Researcher: The target is coenzyme Q-binding protein COQ10 from Gammaproteobacteria: MTTHSIERMLPYHPEFIFDLVADVESYPDFLPFWRQARIHARDGNIYYTDQEIGVGIVQERFRTKTTLNYPTAIHVISSEGFFRGLYMRWGFEPAPGGGCRVKFTQSWKLRSFLKQQLLGLLIVENSHTVMNAFERRAHELYSTCGIQHDHPVPHY

The starting minibinder is: MRELKVRLPSGEVITLRELVERYKERYKDPESKMLLKQIERIADLAEEGFDLEELAEFLKKIAESAKLVMGEVDFSVEIV

A model of the two together, with the target as the first chain:
Amino acid sequence: MTTHSIERMLPYHPEFIFDLVADVESYPDFLPFWRQARIHARDGNIYYTDQEIGVGIVQERFRTKTTLNYPTAIHVISSEGFFRGLYMRWGFEPAPGGGCRVKFTQSWKLRSFLKQQLLGLLIVENSHTVMNAFERRAHELYSTCGIQHDHPVPHY
Amino acid sequence: MRELKVRLPSGEVITLRELVERYKERYKDPESKMLLKQIERIADLAEEGFDLEELAEFLKKIAESAKLVMGEVDFSVEIV
Repeated sequence: MTTHSIERMLPYHPEFIFDLVADVESYPDFLPFWRQARIHARDGNIYYTDQEIGVGIVQERFRTKTTLNYPTAIHVISSEGFFRGLYMRWGFEPAPGGGCRVKFTQSWKLRSFLKQQLLGLLIVENSHTVMNAFERRAHELYSTCGIQHDHPVPHY
Repeated sequence: MRELKVRLPSGEVITLRELVERYKERYKDPESKMLLKQIERIADLAEEGFDLEELAEFLKKIAESAKLVMGEVDFSVEIV
């Protein structure tokens, strides 16, 4: 079981960042390695996804159960497909002076040692790259939207 | 003692670490950096005594991906 945590201060409301992270079907548009992401079922504040990540010809599929505690936390678990076990937690806290403290923790185990060593890099060694991509996406959405941008992510 | 190496189109045979060093400063995008890091990790595992045939199979997939992602990076895999 490998565990990794990072934290980033972003200059946007927790609600805005929460909605960006919760919009999983947009991930292929801006996250490196994400090829597909689709919500296939919803139940209250829970949604279920099929996702695909990869580099070049190497593609791996997995399913998640995602729990939305708007606007403070998102929990993701997976035990099907690529992951033997995956847990992720996003935390969104108001920062002093405005903005949001974003905390991201992930723990995973893949089905073989070599996959853990070689393919696990797609997940963990790039957590800063993923966080940077979320930050760039937040800036793009905020600055290119000359009007109030409502992101219709499932609320509860 | 056997080693995992790569053959370039020129016919030159080099180590995995030499391949990474040749291209790591030229390619800085996330996908290229990930592929080069995976090649480097395979070199680490080979030096630690992991099964070279299994590592070579993974490296062959990385070689195909490298050609798609980085274009000029083209190599075949050899155990020598």

Modeller: Every structure and binding outcome here is computed, and none is measured.

Researcher: If I introduce L35Q and R41Y into the binder, does binding go down?

Modeller: Yes, predicted binding drops sharply. In the binder's second helix, L35 originally touches target V55, while R41 hydrogen-bonds to target Q117 and rests against L118. The mutant cannot be placed reliably, so its contacts offer no explanation.

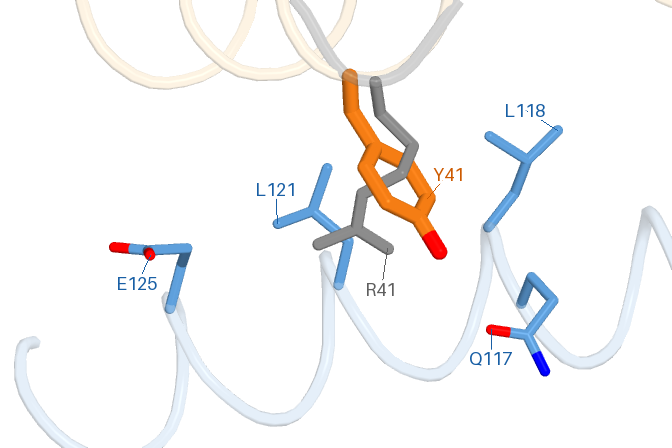
R41Y near target Q117, L118, L121 and E125, with the old side chain gray, the new orange and target residues blue. Each close-up shows one of several predicted models, with close polar atoms joined by dashes; only those that persist from model to model count as bonds in the text.

Researcher: With Q38L and S65E, does the binder become less sticky?

Modeller: Yes, it is predicted to be less sticky. Leucine touches target L118 but loses glutamine's hydrogen bond to that residue's backbone. In helix 3, S65 bonds to the backbone of target V55 and I57, whereas glutamate keeps only the I57 bond.

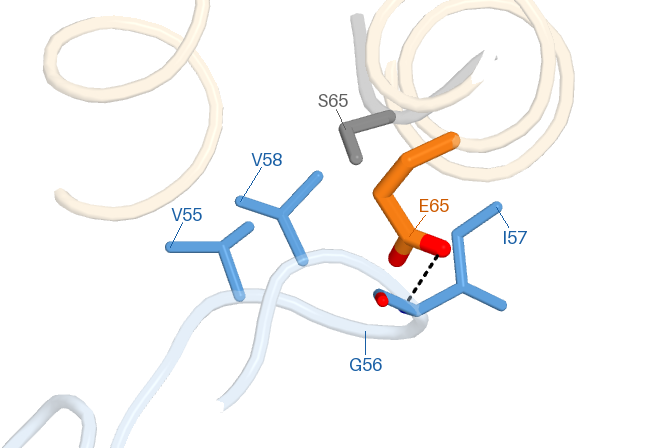
S65E beside target V55, G56, I57 and V58.

Researcher: How do E31V and M34L change affinity?

Modeller: They lower predicted affinity. Both sit in helix 2. Position 31 loses its salt bridge to target R35, and both positions lose target V55, though they keep F33.

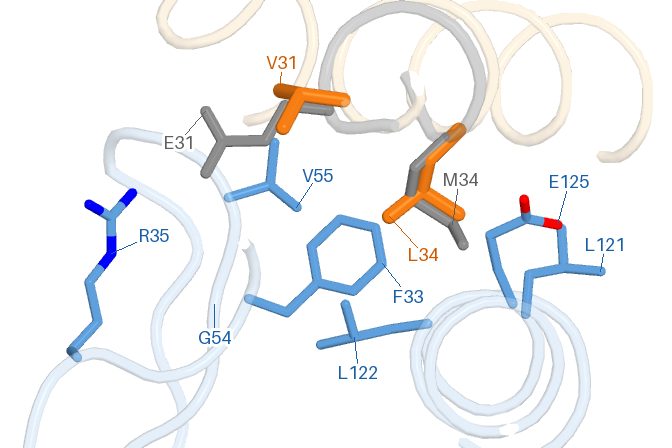
E31V and M34L near target F33, R35, V55 and L122.

Researcher: If I introduce K37Y and I42Y, does binding go down?

Modeller: Yes, modelled binding drops. On helix 2, Y37 touches target L122 and E125 but lacks the charge for lysine's salt bridge to E125. Y42 meets target L118 as isoleucine does, while binder Q38 loses its hydrogen bond there.

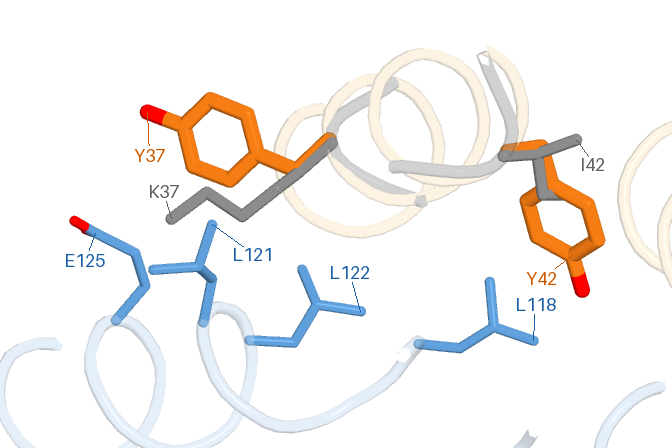
K37Y and I42Y with target L118, L121, L122 and E125.

Researcher: Is the Q38M, F50I mutant less sticky?

Modeller: No, it is predicted to be stickier and replaces the starting design as the incumbent. Methionine gives up the backbone hydrogen bond but touches target L122 as well as L121, and a flexible nonpolar chain plausibly suits those leucines. In a binder loop, I50 keeps phenylalanine's contact with target F113. Neither edit can be credited alone.

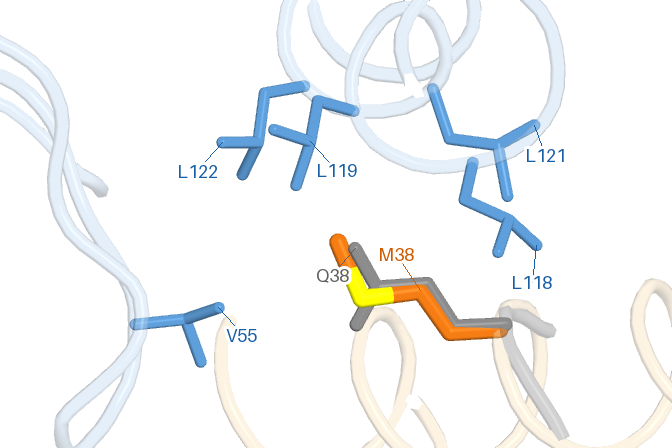
Q38M among target L118, L119, L121 and L122.

Researcher: How do P30I and S65E change affinity?

Modeller: They are expected to lower it. In helix 2, I30 retains proline's contacts with target P32, F33 and T129, though binder E31 loses target F33. E65 keeps the bond to target I57's backbone. These small shifts don't clearly explain the decline.

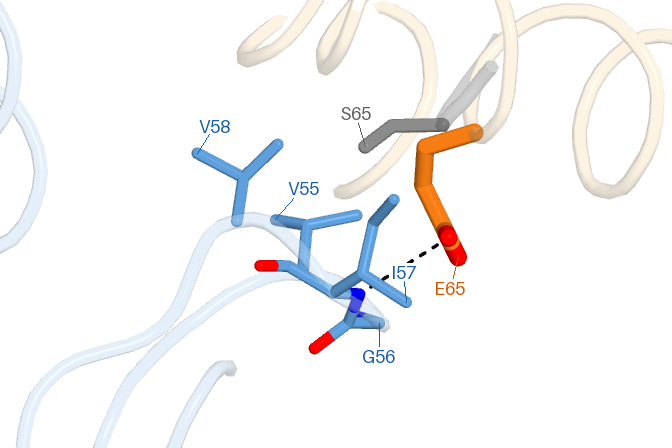
S65E against the target's V55 to V58 segment.

Researcher: If I introduce R41L and I50V, does binding go down?

Modeller: Yes, predicted binding falls steeply. Leucine still touches target Q117, L118 and L121 but cannot supply arginine's hydrogen bond. V50 keeps target F113. Nonpolar packing also thins elsewhere: binder I42 and L45 lose target L118, and binder F58 loses target L119.

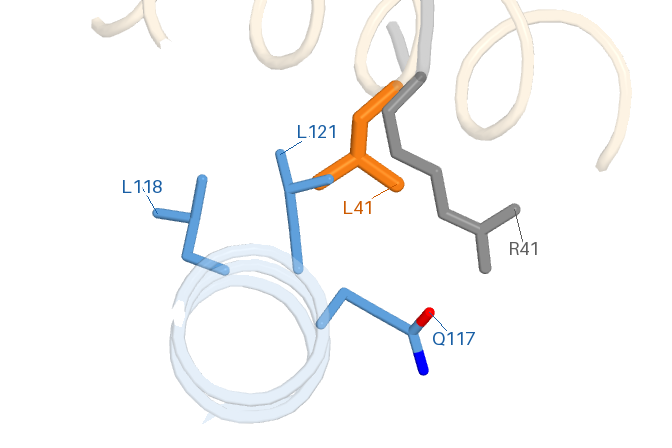
R41L beside target Q117, L118 and L121.

Researcher: With I50V and F58L, is the binder less sticky?

Modeller: Yes, less sticky in the prediction. The shorter V50 only grazes target F113 and L114. In helix 3, L58 touches target L114 and L118, where phenylalanine reaches L118 and L119. Smaller side chains may cover this hydrophobic stretch less well.

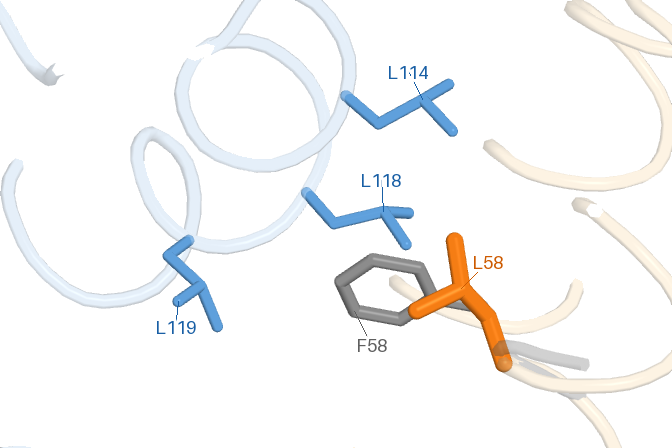
F58L with target L114, L118 and L119.

Researcher: What do L45V and I50V do to affinity?

Modeller: They lower computed affinity. L45 in helix 2 spans target F113, Q117 and L118, but valine reaches only Q117. With V50 hardly meeting target F113, that ring is left with little cover.

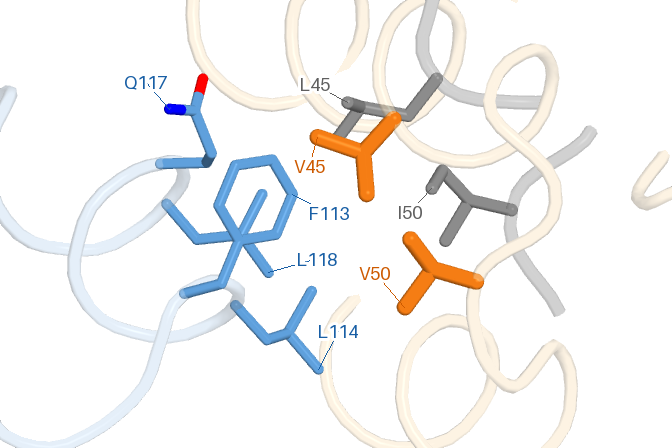
L45V and I50V near target F113, L114, Q117 and L118.

Researcher: If I introduce K37V and R41Y, does binding go down?

Modeller: Yes, modelled binding drops a long way. V37 touches target L121 and E125 without lysine's salt bridge. Y41 still hydrogen-bonds to target Q117, so that bond alone is not enough. Binder M34 and M38 also lose target L121.

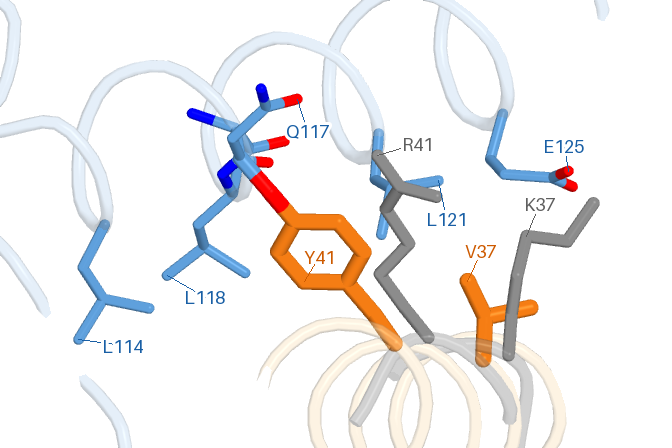
K37V and R41Y with target Q117, L118, L121 and E125.

Researcher: Is the M34V, D74N mutant less sticky?

Modeller: No, it is predicted to be stickier and becomes the incumbent. V34 keeps methionine's contacts with target F33, L121 and L122 and adds V55, while binder M38 gains target L119. Compact valine may fit better, but the edits are not separated. Binder loop position 74 has no consistent target contact before or after.

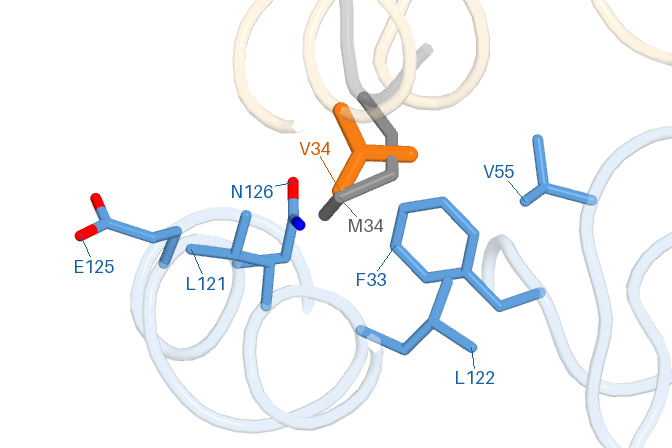
M34V among target F33, V55, L121 and L122.

Researcher: How do E31Q and K33R change affinity?

Modeller: They raise predicted affinity, and both are carried forward. Q31 keeps target F33 and V55 and adds a hydrogen bond to P32's backbone, which an amide can donate and a carboxylate cannot. In helix 2, binder K33 has no steady partner, whereas R33 forms a salt bridge with target E125. Either edit could account for the gain.

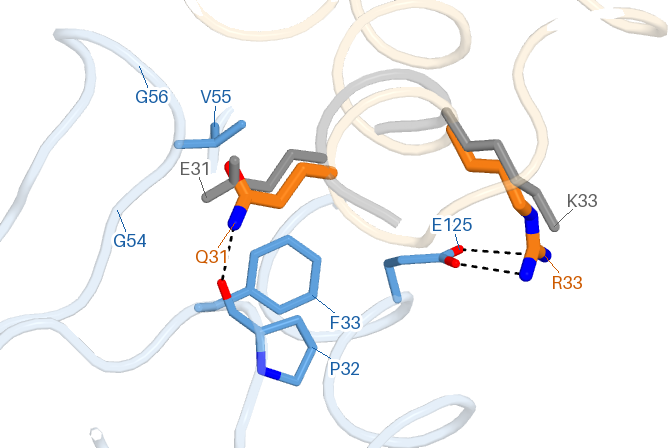
E31Q and K33R near target P32, F33, V55 and E125.

Researcher: If I introduce Q31V and E54V, does binding go down?

Modeller: No, predicted binding holds about steady, and the incumbent stays. V31 swaps the hydrogen bond to target P32 for packing against it, which may compensate, and retains F33 and V55. In helix 3, V54 only brushes target L114, which glutamate rests against.

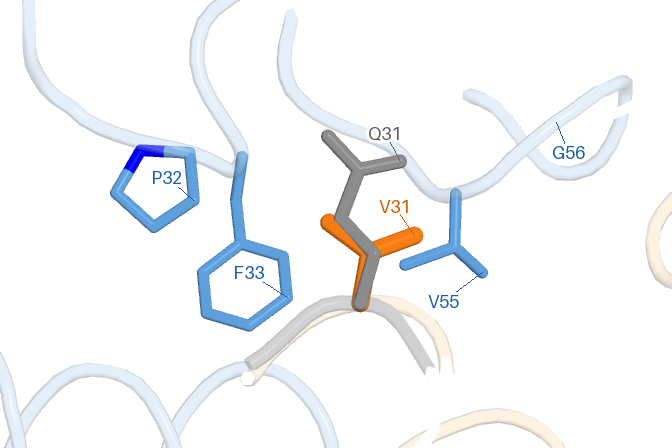
Q31V beside target P32, F33, V55 and G56.

Researcher: With M38I and S65F, does the binder become less sticky?

Modeller: Yes, it is predicted to be far less sticky. I38 trades target L119 for L122. F65 touches target V55 and V58 but, lacking a hydroxyl, loses both of serine's bonds to the target backbone. Binder Q31 also loses its bond to target P32.

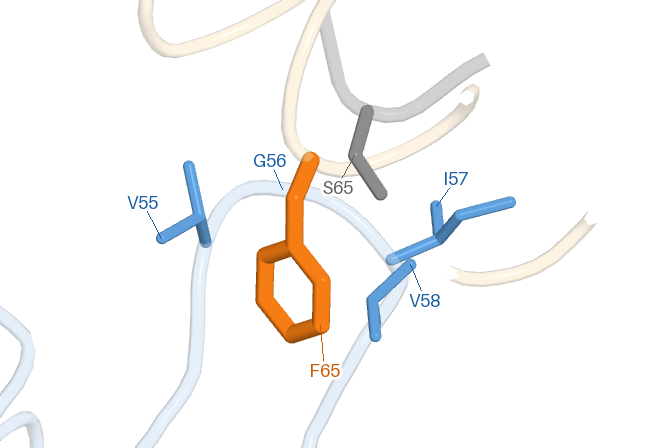
S65F with target V55, G56, I57 and V58.

Researcher: How do M38L and S65E change affinity?

Modeller: They greatly lower expected affinity. In the incumbent, M38 lies against target L119 and L121, and S65 bonds to target V55 and I57. No dependable arrangement emerges for the mutant, so its contacts are unknown.

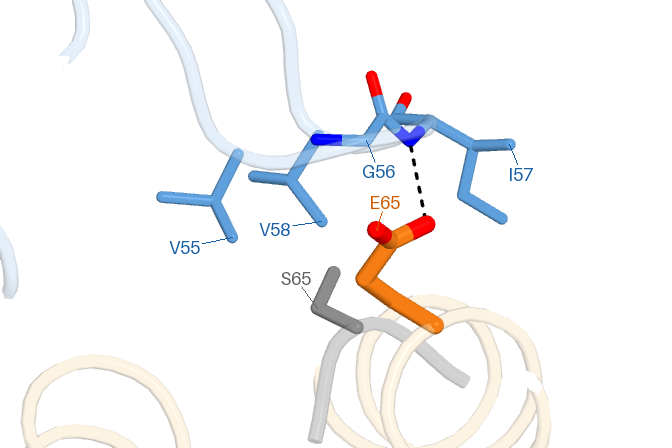
S65E alongside target V55 through V58.

Researcher: If I introduce V34F and R41G, does binding go down?

Modeller: Yes, predicted binding drops sharply. The bulky F34 gains target L119 but loses valine's contacts with L121 and E125. Glycine, having no side chain, loses the bond to target Q117 and scarcely reaches L118 or L121. It may also destabilize helix 2.

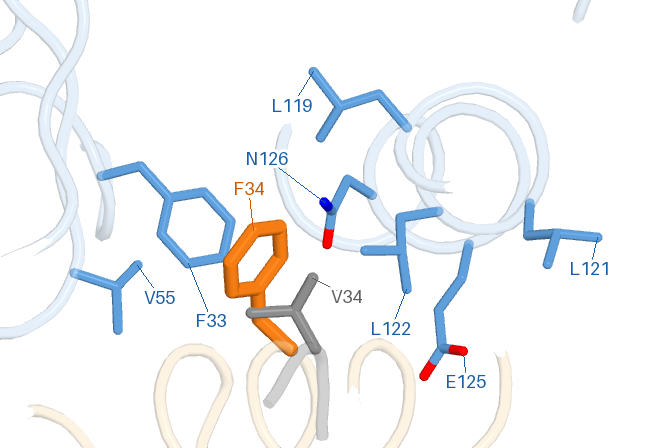
V34F among target F33, V55, L119, L121 and L122.

Researcher: Which design is best overall?

Modeller: The incumbent carrying E31Q, K33R, M34V, Q38M, F50I and D74N, which is predicted to bind far better than the start, with a confidently modelled interface. Its sequence is: MRELKVRLPSGEVITLRELVERYKERYKDPQSRVLLKMIERIADLAEEGIDLEELAEFLKKIAESAKLVMGEVNFSVEIV

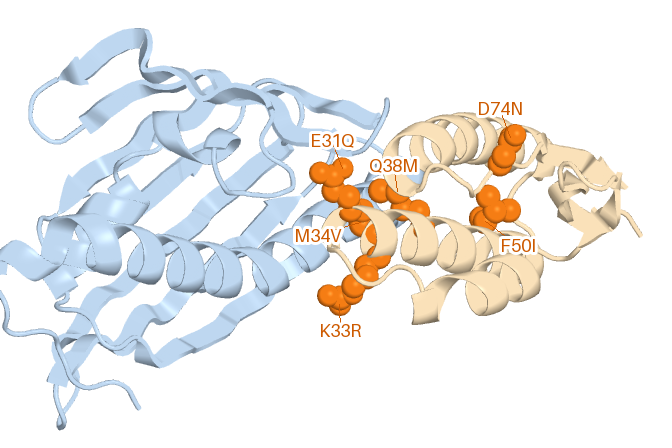
The final complex, with the target pale blue, the binder pale orange and side chains that differ from the start as orange spheres.

Researcher: What does this target want from a binder?

Modeller: The predictions favor nonpolar cover for the target's helical F113, L118, L119, L121 and L122. The binder supplies it with compact V34, flexible M38, and the substantial hydrophobic side chains of I42, L45, I50 and F58.

Around that patch, they favor binder R33 and K37 as positive partners for target E125, arginine at 41 against target Q117, and a small hydrogen-bonding serine at 65 against the backbone of target V55 and I57. Binder position 31 appears to accept glutamine or, in the final design's setting, valine.

They disfavor replacing binder R41, removing the charge at 37, putting glutamate or phenylalanine at 65, using leucine or phenylalanine at 34, and trimming L45, I50 or F58. Because the edits come in pairs, each single-position preference remains an inference.